# A nanobody against a halobacterial blue copper protein: a case study in recognition at a mixed surface

The site studied here poses a mixed chemical problem. Nonpolar target residues (P71, A105, F108, L130, P131) lie close to the acids E110, E133 and E134, with the basic R100 among them. A binder must bring greasy side chains to the first group without stranding charges there, and must match charge with charge around the second. The target is a blue (type 1) copper domain-containing protein from Halobacteria, from a family best known for carrying electrons. The binder is a nanobody, a single antibody domain that makes contact mainly through three loops, CDR1, CDR2 and CDR3. All structures and binding outcomes below are computed, and none has been measured.

Target sequence: MSSDTHSRRSVLRQSGIGVAGGMSVLAGCLGGLSGSSGPTVTMTGDLRFDPAEVTIESGETVTWENESGAPHTASAYEESLPEDAAYFASGGYESEQAVRQSTSARGFLERGDTYQYTFEVTGTYRYFCLPHEENGMIGAIVVE

Starting nanobody: EVQLVESGGGLVQAGGSLRLSCVASGITVGEVYLAWYRQPPGNERDWVATIIAEKTFYADSVKGRFTVSRDNAKNTLYLQMNSLEPEDTATYYCWDQGNKIWGQGTLVTVSS

Modelled complex:
């Protein structure tokens, strides 16, 4: 039972083979997201977060989804976090240093994987994709 | 201090193969996140392949043709490049994500 964590199975709709389900279901895609009250950020084969910047209200959950064959992560820039904000990163790392020093693929999202985080503290959260930071794969969540 | 030194580049005809090496010092190759990038002439550096732990990852443009690996005894990261195409022409760089260190690069030219 993992309704609070999205898996590759729950988001696969690309090739039509992933998990059975999601076929021909069309309702509510605009403005409504299943299992989440916030936006989805797509991690692309062009090595970008799309959209690169999103604005949400406090208490909303952002879902990152990797729809590409490239591996991706989402990890906060710790020094730019709003005051009192917790660190966030795919893989559940507790600091930017832990993300950068890890020799594990724990935070890597493969095709169809998702990562979710609920933002409570207002402010701007800048974040990056570890493998593609040097390609400019950087995003921002603005929490109002 | 951490250094990464790439070698093995050269001129090769399309369809050929090359093996690039990245010899590291100041770090242990098996204990860090390393990647290969390439910079085509007149373009920005682009990601090619990553090895971390026992997982490997490849850009779509090279998948099935390139293989990243390491030899911990030689403290060396490798990139085996097969079925080379003119579009693979670039300077290839080794990247240490943890220390944010680039090597000096090795030029690969693929002629048609």
């Amino acid at each position: 039972m993992s309704s609070d964590t999205h898996s590759r199975r729950s988001v696969l709709r690309q090739s039509g083979i992933g998990v059975a389900g999601g076929m021909s279901v069309l309702a509510g895609c605009l403005g409504g997201l299943s299992g989440s009250s916030g936006p989805t950020v797509t991690m692309t084969g062009d090595l970008r977060f799309d959209p690169a910047e999103v604005t949400i209200e406090s208490g909303e959950t952002v879902t990152w989804e990797n729809e590409s064959g490239a591996p991706h992560t989402a990890s906060a820039y710790e020094e730019s976090l709003p005051e009192d904000a917790a660190y966030f990163a795919s893989g559940g790392y507790e600091s930017e240093q832990a993300v950068r020093q890890s020799t594990s693929a724990r935070g890597f999202l493969e095709r169809g994987d998702t990562y979710q985080y609920t933002f409570e503290v207002t402010g701007t959260y800048r974040y990056f994709c570890l493998p593609h930071e040097e390609n400019g794969m950087i995003g921002a969540i603005v929490v109002e | 201090e951490v250094q990464l030194v790439e070698s093995g580049g050269g001129l090769v005809q399309a369809g050929g193969s090359l093996r690039l090496s990245c010899v590291a010092s100041g770090i242990t190759v098996g204990e860090v996140y390393l990647a290969w990038y390439r910079q085509p002439p007149g373009n920005e550096r682009d990601w090619v392949a990553t090895i971390i732990a026992e997982k490997t990852f490849y850009a779509d443009s090279v998948k099935g043709r390139f293989t990243v690996s390491r030899d911990n005894a030689k403290n060396t990261l490798y990139l085996q490049m097969n079925s080379l195409e003119p579009e693979d022409t670039a300077t290839y760089y080794c990247w240490d994500q943890g220390n944010k260190i680039w090597g000096q690069g090795t030029l690969v030219t693929v002629s048609s």

Residues are numbered sequentially along each chain, so nanobody positions differ from standard antibody numbering. In the starting model, CDR2 supplies I52, A53, K55 and F57, CDR1 supplies Y33, and CDR3 supplies W95 and Q97. The framework adds Y37, R45, W47 and W102. Each round changes the working design, which is the best version so far.

Round 1. The mutations are Y33D/A53S/Q97D. In the binder, Y33 (CDR1) lies against target residues F108, L130 and P131, A53 (CDR2) shares a backbone-to-backbone hydrogen bond with T103, and Q97 (CDR3) touches L130. The triple variant is predicted to be harmful, and the working design stays as it was. Its modelled pose is too uncertain to yield new contacts. A likely reason is that two added acids place negative charge beside nonpolar L130.

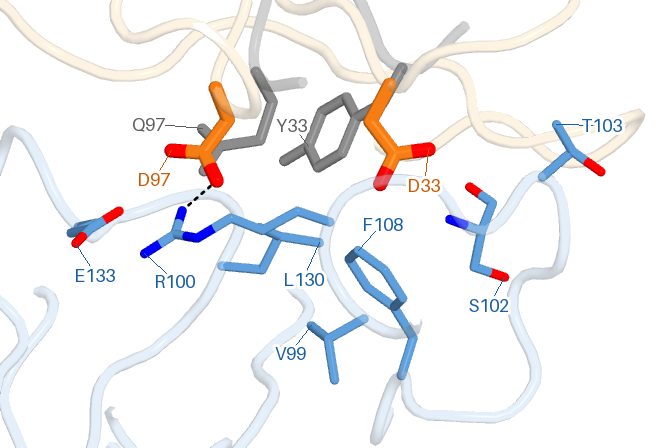
Binder mutations Y33D and Q97D near target residues F108, L130 and E133, with the old side chains in gray, the new ones in orange and the target in blue. Only one of the repeated predictions is pictured each time, with dashes for its possible hydrogen bonds; the text counts only contacts that most of the models share.

Round 2. F57L/Y58L changes two neighbours in CDR2. F57 is in contact with the target's P71, F108 and E110, while Y58 only grazes G69. The pair ranks worse in the predictions and is not carried forward. No replacement contacts can be read reliably. Leucine is greasy but smaller than phenylalanine and lacks its ring, so it probably covers less of P71 and F108.

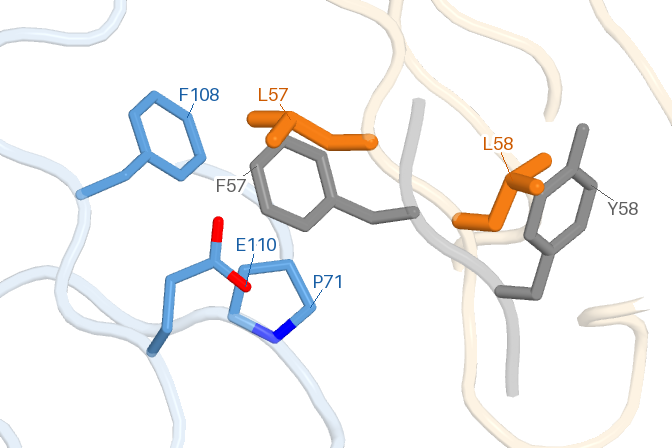
Binder mutations F57L and Y58L, with target residues P71, F108 and E110.

Round 3. Here A53L/Y58K alters CDR2 again. A53 holds the backbone hydrogen bond to the target's T103, and Y58 sits at the edge, near G69. The modelled interaction gets weaker, so the working design is kept. The new arrangement is not well defined. One plausible cause is bulk, since leucine is much larger than alanine at a point where the two backbones meet.

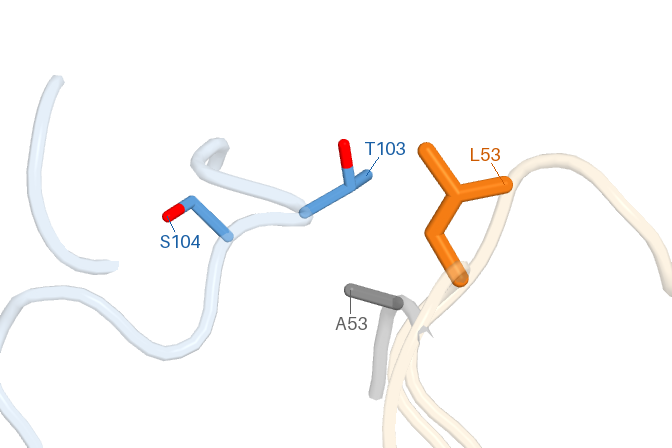
Binder mutation A53L beside target residues T103 and S104.

Round 4. Y33K/K55R/G98D touches all three loops. Y33 covers the target's F108, L130 and P131, K55 contacts A105 and forms a salt bridge with E110, and G98 (CDR3) just reaches R100. The variant is predicted to be harmless, ranking about level, and the working design is unchanged. K33 now hydrogen-bonds to the backbone of R100 and S102 and keeps L130, but loses F108 and P131. R55 preserves both of lysine's contacts, D98 still only brushes R100, and I52 loses A105. The gains and losses seem to offset each other, and swapping one basic residue for another at 55 keeps the charge that E110 calls for.

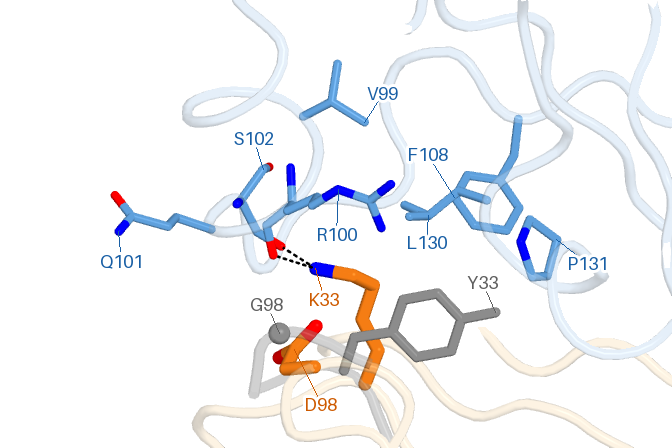
Binder mutations Y33K and G98D, with target residues R100, S102, F108, L130 and P131.

Round 5. The mutations K55Y/F57H fall in CDR2, where K55 pairs with the target's E110 and touches A105, and F57 lies on P71, F108 and E110. A loss is predicted, and neither mutation is kept. The model gives no dependable new contacts. Tyrosine has no charge to offer E110, and histidine is more polar than phenylalanine, so either change could contribute.

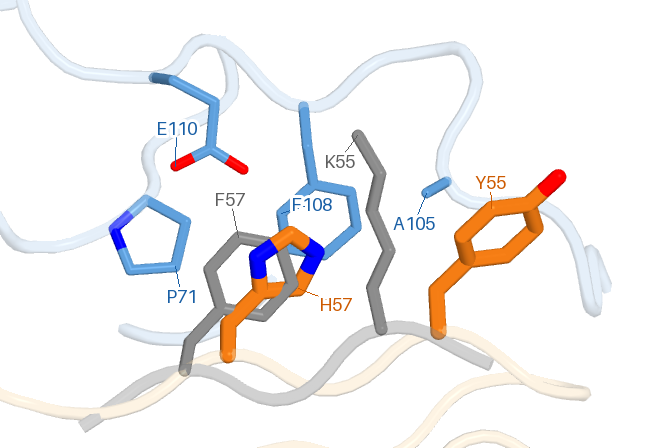
Binder mutations K55Y and F57H, with target residues P71, A105, F108 and E110.

Round 6. F57L/K100A combines CDR2 with CDR3. F57 makes its usual contacts with P71, F108 and E110, whereas K100 lies near the target's R100, a pairing of like charges. The double mutant ranks worse by prediction, leaving the working design in place. Its pose cannot be trusted in detail. Removing the awkward charge does not rescue the variant, perhaps because leucine again offers less surface at 57.

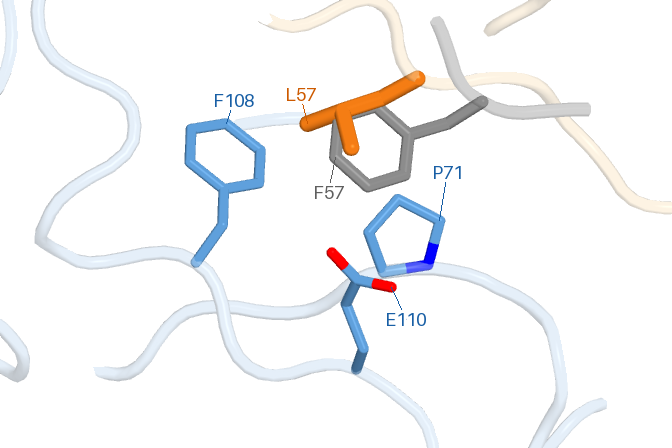
Binder mutation F57L, with target residues P71, F108 and E110.

Round 7. In K55Y/K100E, the first mutation replaces the partner of the target's E110, and the second reverses the charge facing R100. On paper, the second might turn repulsion into attraction. The prediction is nonetheless harmful, and the working design stands. Where the new side chains settle is unclear. The lost positive charge near E110 is a reasonable suspect, though the two effects cannot be separated.

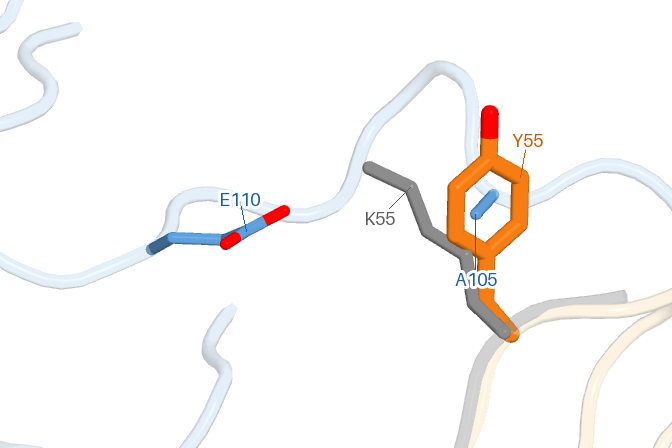
Binder mutation K55Y, laid onto the earlier design's pose, with target residues A105 and E110.

Round 8. W95G/Q97R/G98S rewrites much of CDR3. W95 rests on the target's E134, Q97 on L130, and G98 comes just within reach of R100. The predicted loss is large, and the whole set is dropped. No firm contacts emerge for the new residues. Glycine has no side chain with which to replace the broad surface of tryptophan, which may account for part of the loss.

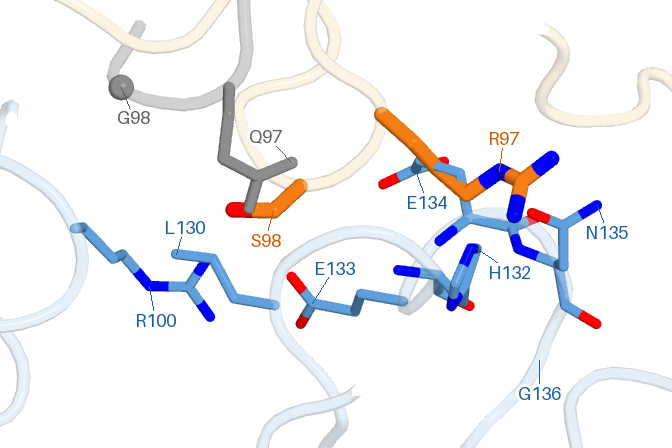
Binder mutations Q97R and G98S, laid onto the earlier design's pose, with target residues R100, L130, E133 and E134.

Round 9. K55D/F57A returns to CDR2, to the salt bridge with the target's E110 and to the ring that covers P71 and F108. The modelled interaction weakens, and the working design remains. The variant's contacts are not resolved. Aspartate would set a negative charge near E110, where like charges repel, while alanine leaves little of the former nonpolar surface.

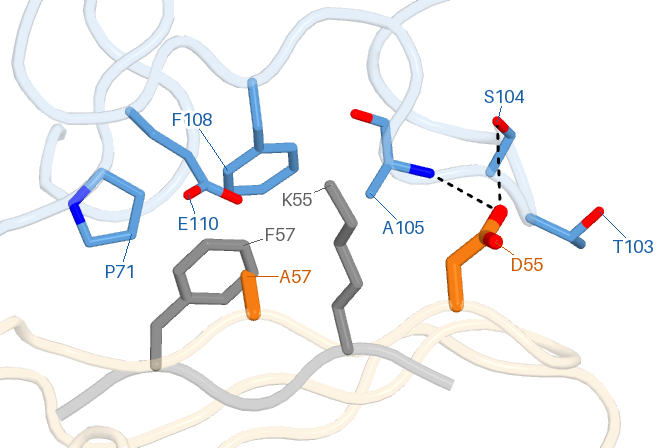
Binder mutations K55D and F57A, with target residues P71, A105, F108 and E110.

Round 10. Three CDR2 residues change in I52Y/A53L/F57K. I52 touches the target's T103, S104, A105 and F108, A53 bonds through its backbone to T103, and F57 spans P71, F108 and E110. This combination is predicted to be strongly harmful, so the working design is retained. The model cannot place the new loop with assurance. Lysine's charge is a poor match for P71 and F108, but the three effects are entangled.

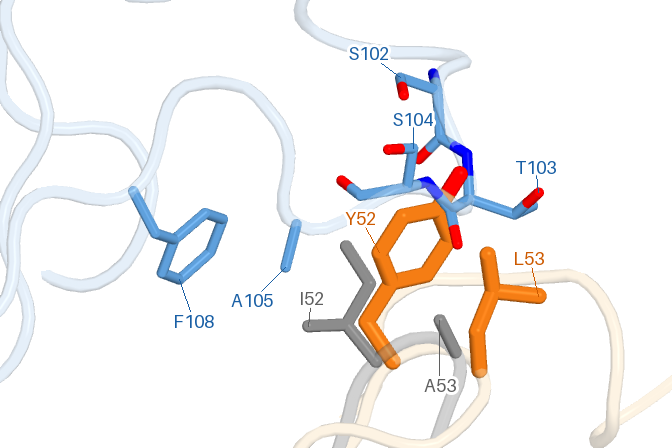
Binder mutations I52Y and A53L, laid onto the earlier design's pose, with target residues T103, S104, A105 and F108.

Round 11. E31I/Q97D pairs a CDR1 residue that only skims the target's T103 with the CDR3 glutamine that touches L130. It ranks worse in the calculation and is set aside. New contacts remain undetermined. As in round 1, an acid at 97 would put charge against nonpolar L130, though the mutation at 31 may also matter.

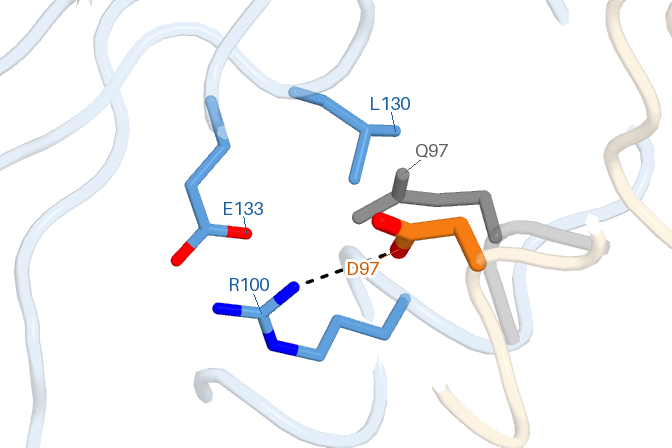
Binder mutation Q97D, with target residues R100, L130 and E133.

Round 12. The mutations I52T/F57S shorten two CDR2 side chains, the isoleucine over T103, S104, A105 and F108 of the target and the phenylalanine over P71, F108 and E110. A large loss is predicted, and the working design does not change. The interface is no longer modelled with confidence. Both replacements are smaller and more polar, which suits the nonpolar part of this surface poorly.

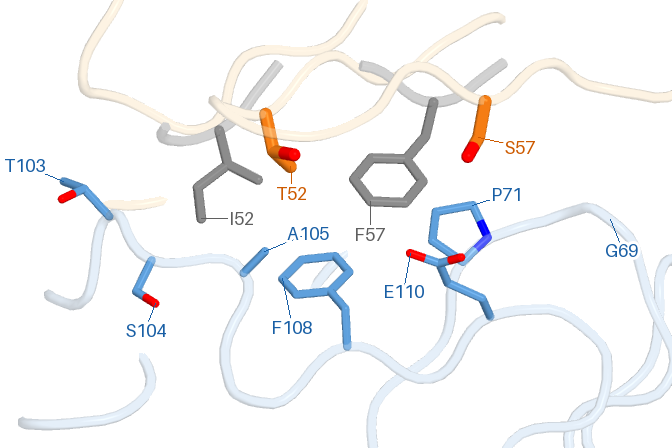
Binder mutations I52T and F57S, with target residues P71, T103, A105, F108 and E110.

Round 13. Y33G/Y58F removes the CDR1 side chain that lies on the target's F108, L130 and P131, and takes the hydroxyl from the CDR2 tyrosine near G69. The pair is predicted to be very helpful, and it becomes the working design. Yet neither G33 nor F58 makes a steady contact with the target. The contacts therefore do not explain the gain, nor do they show which mutation matters.

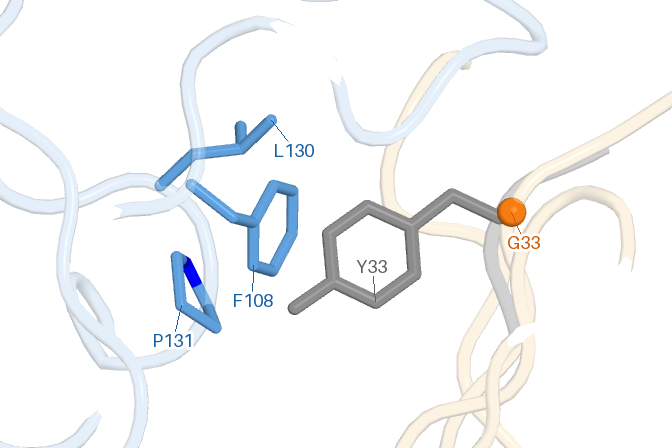
Binder mutation Y33G, with target residues F108, L130 and P131.

Round 14. E31D/G33L/G98L builds on that version. E31 lightly meets the target's T103, G33 has no steady contact, and G98 lies at the fringe of R100. The variant ranks better still by prediction, and all three mutations are carried forward. L33 now touches F108 and L130, L98 covers R100 and Q101, and D31 stays at the margin of T103. Q97 gains side-chain hydrogen bonds to the backbone of L130 and to E133, while R45 loses its backbone hydrogen bond to N135. Two leucines where there were glycines probably add useful nonpolar surface, but the three mutations are not tested apart.

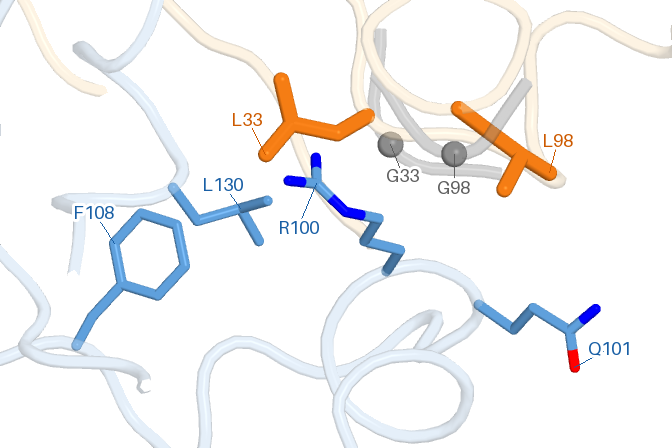
Binder mutations G33L and G98L, with target residues R100, Q101, F108 and L130.

Round 15. D31L/I52E changes the CDR1 residue bordering the target's T103 and the CDR2 isoleucine set among T103, S104, A105 and F108. The result is a large predicted loss, and the working design is left alone. No trustworthy contacts replace the old ones. Glutamate would bring a negative charge to the nonpolar A105 and F108, a likely penalty.

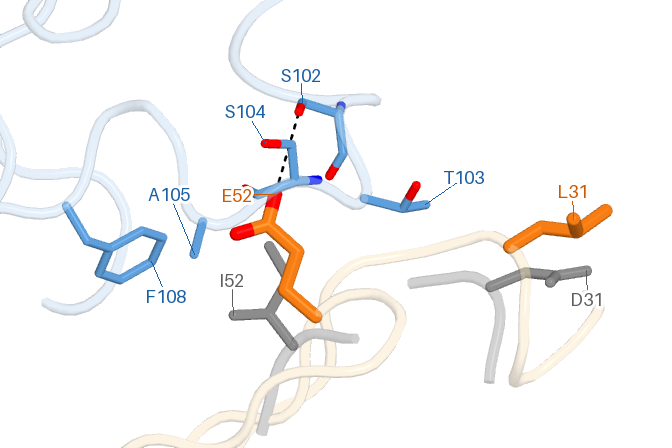
Binder mutations D31L and I52E, with target residues T103, S104, A105 and F108.

Round 16. In A53G/F58Y, both mutations lie in CDR2. A53 now only skirts the target's T103, its earlier backbone hydrogen bond having gone, and F58 makes no steady contact. The modelled interaction gets stronger, and the variant becomes the working design. G53 recovers the backbone-to-backbone hydrogen bond with T103, Y58 again grazes G69, and F57 extends to A105. Glycine's small size may let the loop sit better here, although the return of tyrosine at 58 could share in the effect.

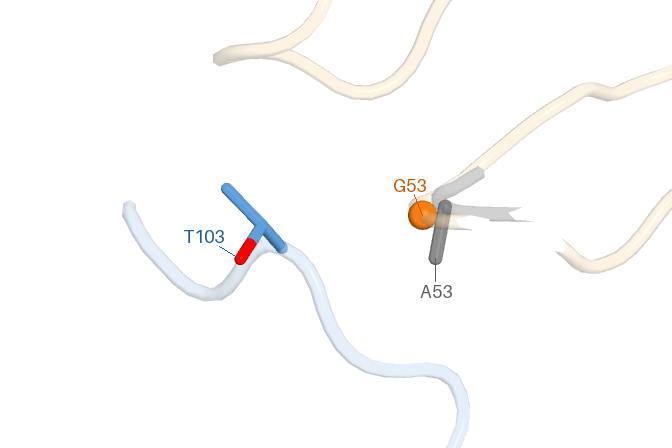
Binder mutation A53G beside target residue T103.

Round 17. F57L/K100L replaces the phenylalanine on the target's P71, A105, F108 and E110, along with a lysine that lies near R100 but now also forms a salt bridge with E133. The prediction is strongly harmful, and the working design holds. This time the new contacts are clear: L57 keeps P71 and F108 but loses A105 and E110, and L100 has no steady partner. A backbone hydrogen bond from R45 to N135 and a contact between D60 and G69 appear, but evidently do not compensate. Lost surface at 57 and a lost charge pair at 100 are both plausible causes.

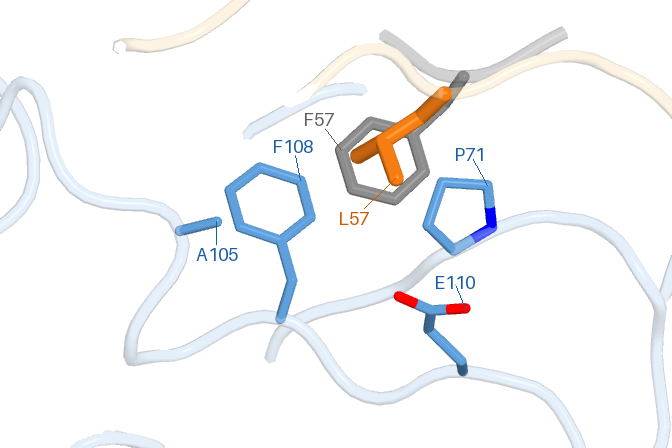
Binder mutation F57L, with target residues P71, A105, F108 and E110.

Round 18. L33F/G53A/F57K changes the leucine on the target's L130, the glycine bonded through its backbone to T103, and the phenylalanine over P71, A105, F108 and E110. The set ranks far worse in the predictions, and the working design is kept. The variant's pose is not settled. Charged lysine is again a doubtful substitute for a nonpolar ring at 57, with the other two mutations as possible contributors.

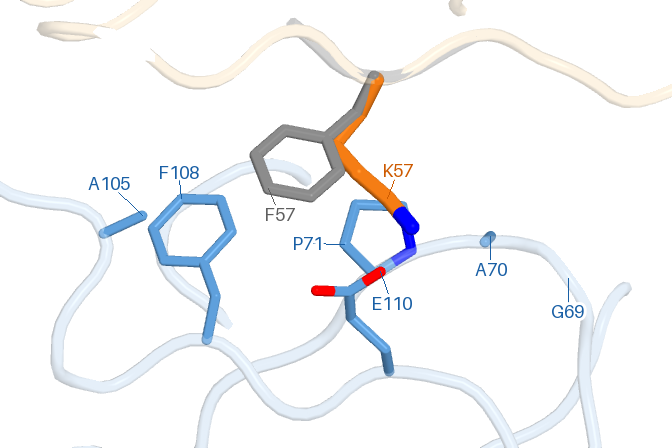
Binder mutation F57K, laid onto the earlier design's pose, with target residues P71, A105, F108 and E110.

The best design overall is the one reached in round 16. It differs from the start by E31D/Y33L/A53G/G98L, since position 58 has returned to tyrosine, and it is predicted to be far better than the starting nanobody.

Final nanobody: EVQLVESGGGLVQAGGSLRLSCVASGITVGDVLLAWYRQPPGNERDWVATIIGEKTFYADSVKGRFTVSRDNAKNTLYLQMNSLEPEDTATYYCWDQLNKIWGQGTLVTVSS

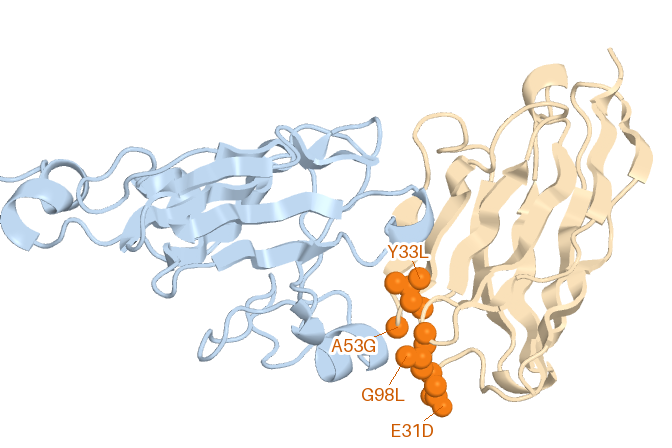
The whole final complex, with the target in pale blue, the binder in pale orange and the side chains that differ from the start as orange spheres.

What does this target want from a binder? The predictions speak most consistently about CDR2. Position 57 favors phenylalanine, which covers P71, A105 and F108 and reaches E110. Leucine, histidine, alanine, serine and lysine all appear in losing variants, though always with a partner mutation. Position 52 favors a nonpolar, medium-sized side chain such as isoleucine, while tyrosine, threonine and glutamate each accompany large predicted losses. Position 53 favors a very small residue, with glycine in the best design and leucine best avoided. Position 55 favors a positive charge near E110. Arginine is tolerated there, and tyrosine and aspartate are not favored, even though the final model shows K55 touching only A105.

In CDR1, leucine at 33 suits L130, but the large gain that came with glycine warns that more contact does not always mean a better prediction. In CDR3, leucine at 98 suits R100 and Q101, and glutamine at 97 serves both L130 and E133, while aspartate and arginine there appear only in losing variants. W95 is best kept against E134, on the evidence of one combined variant. Lysine at 100 has E133 as a partner despite its closeness to R100, and its replacements all lost, but never alone. Y37, W47 and W102 also contribute to the final interface and remain untested. Overall, the predictions favor a greasy CDR2 centered on F57 and I52, a slim residue facing T103, and positive charge kept near the acids, with no acid set against L130 or F108.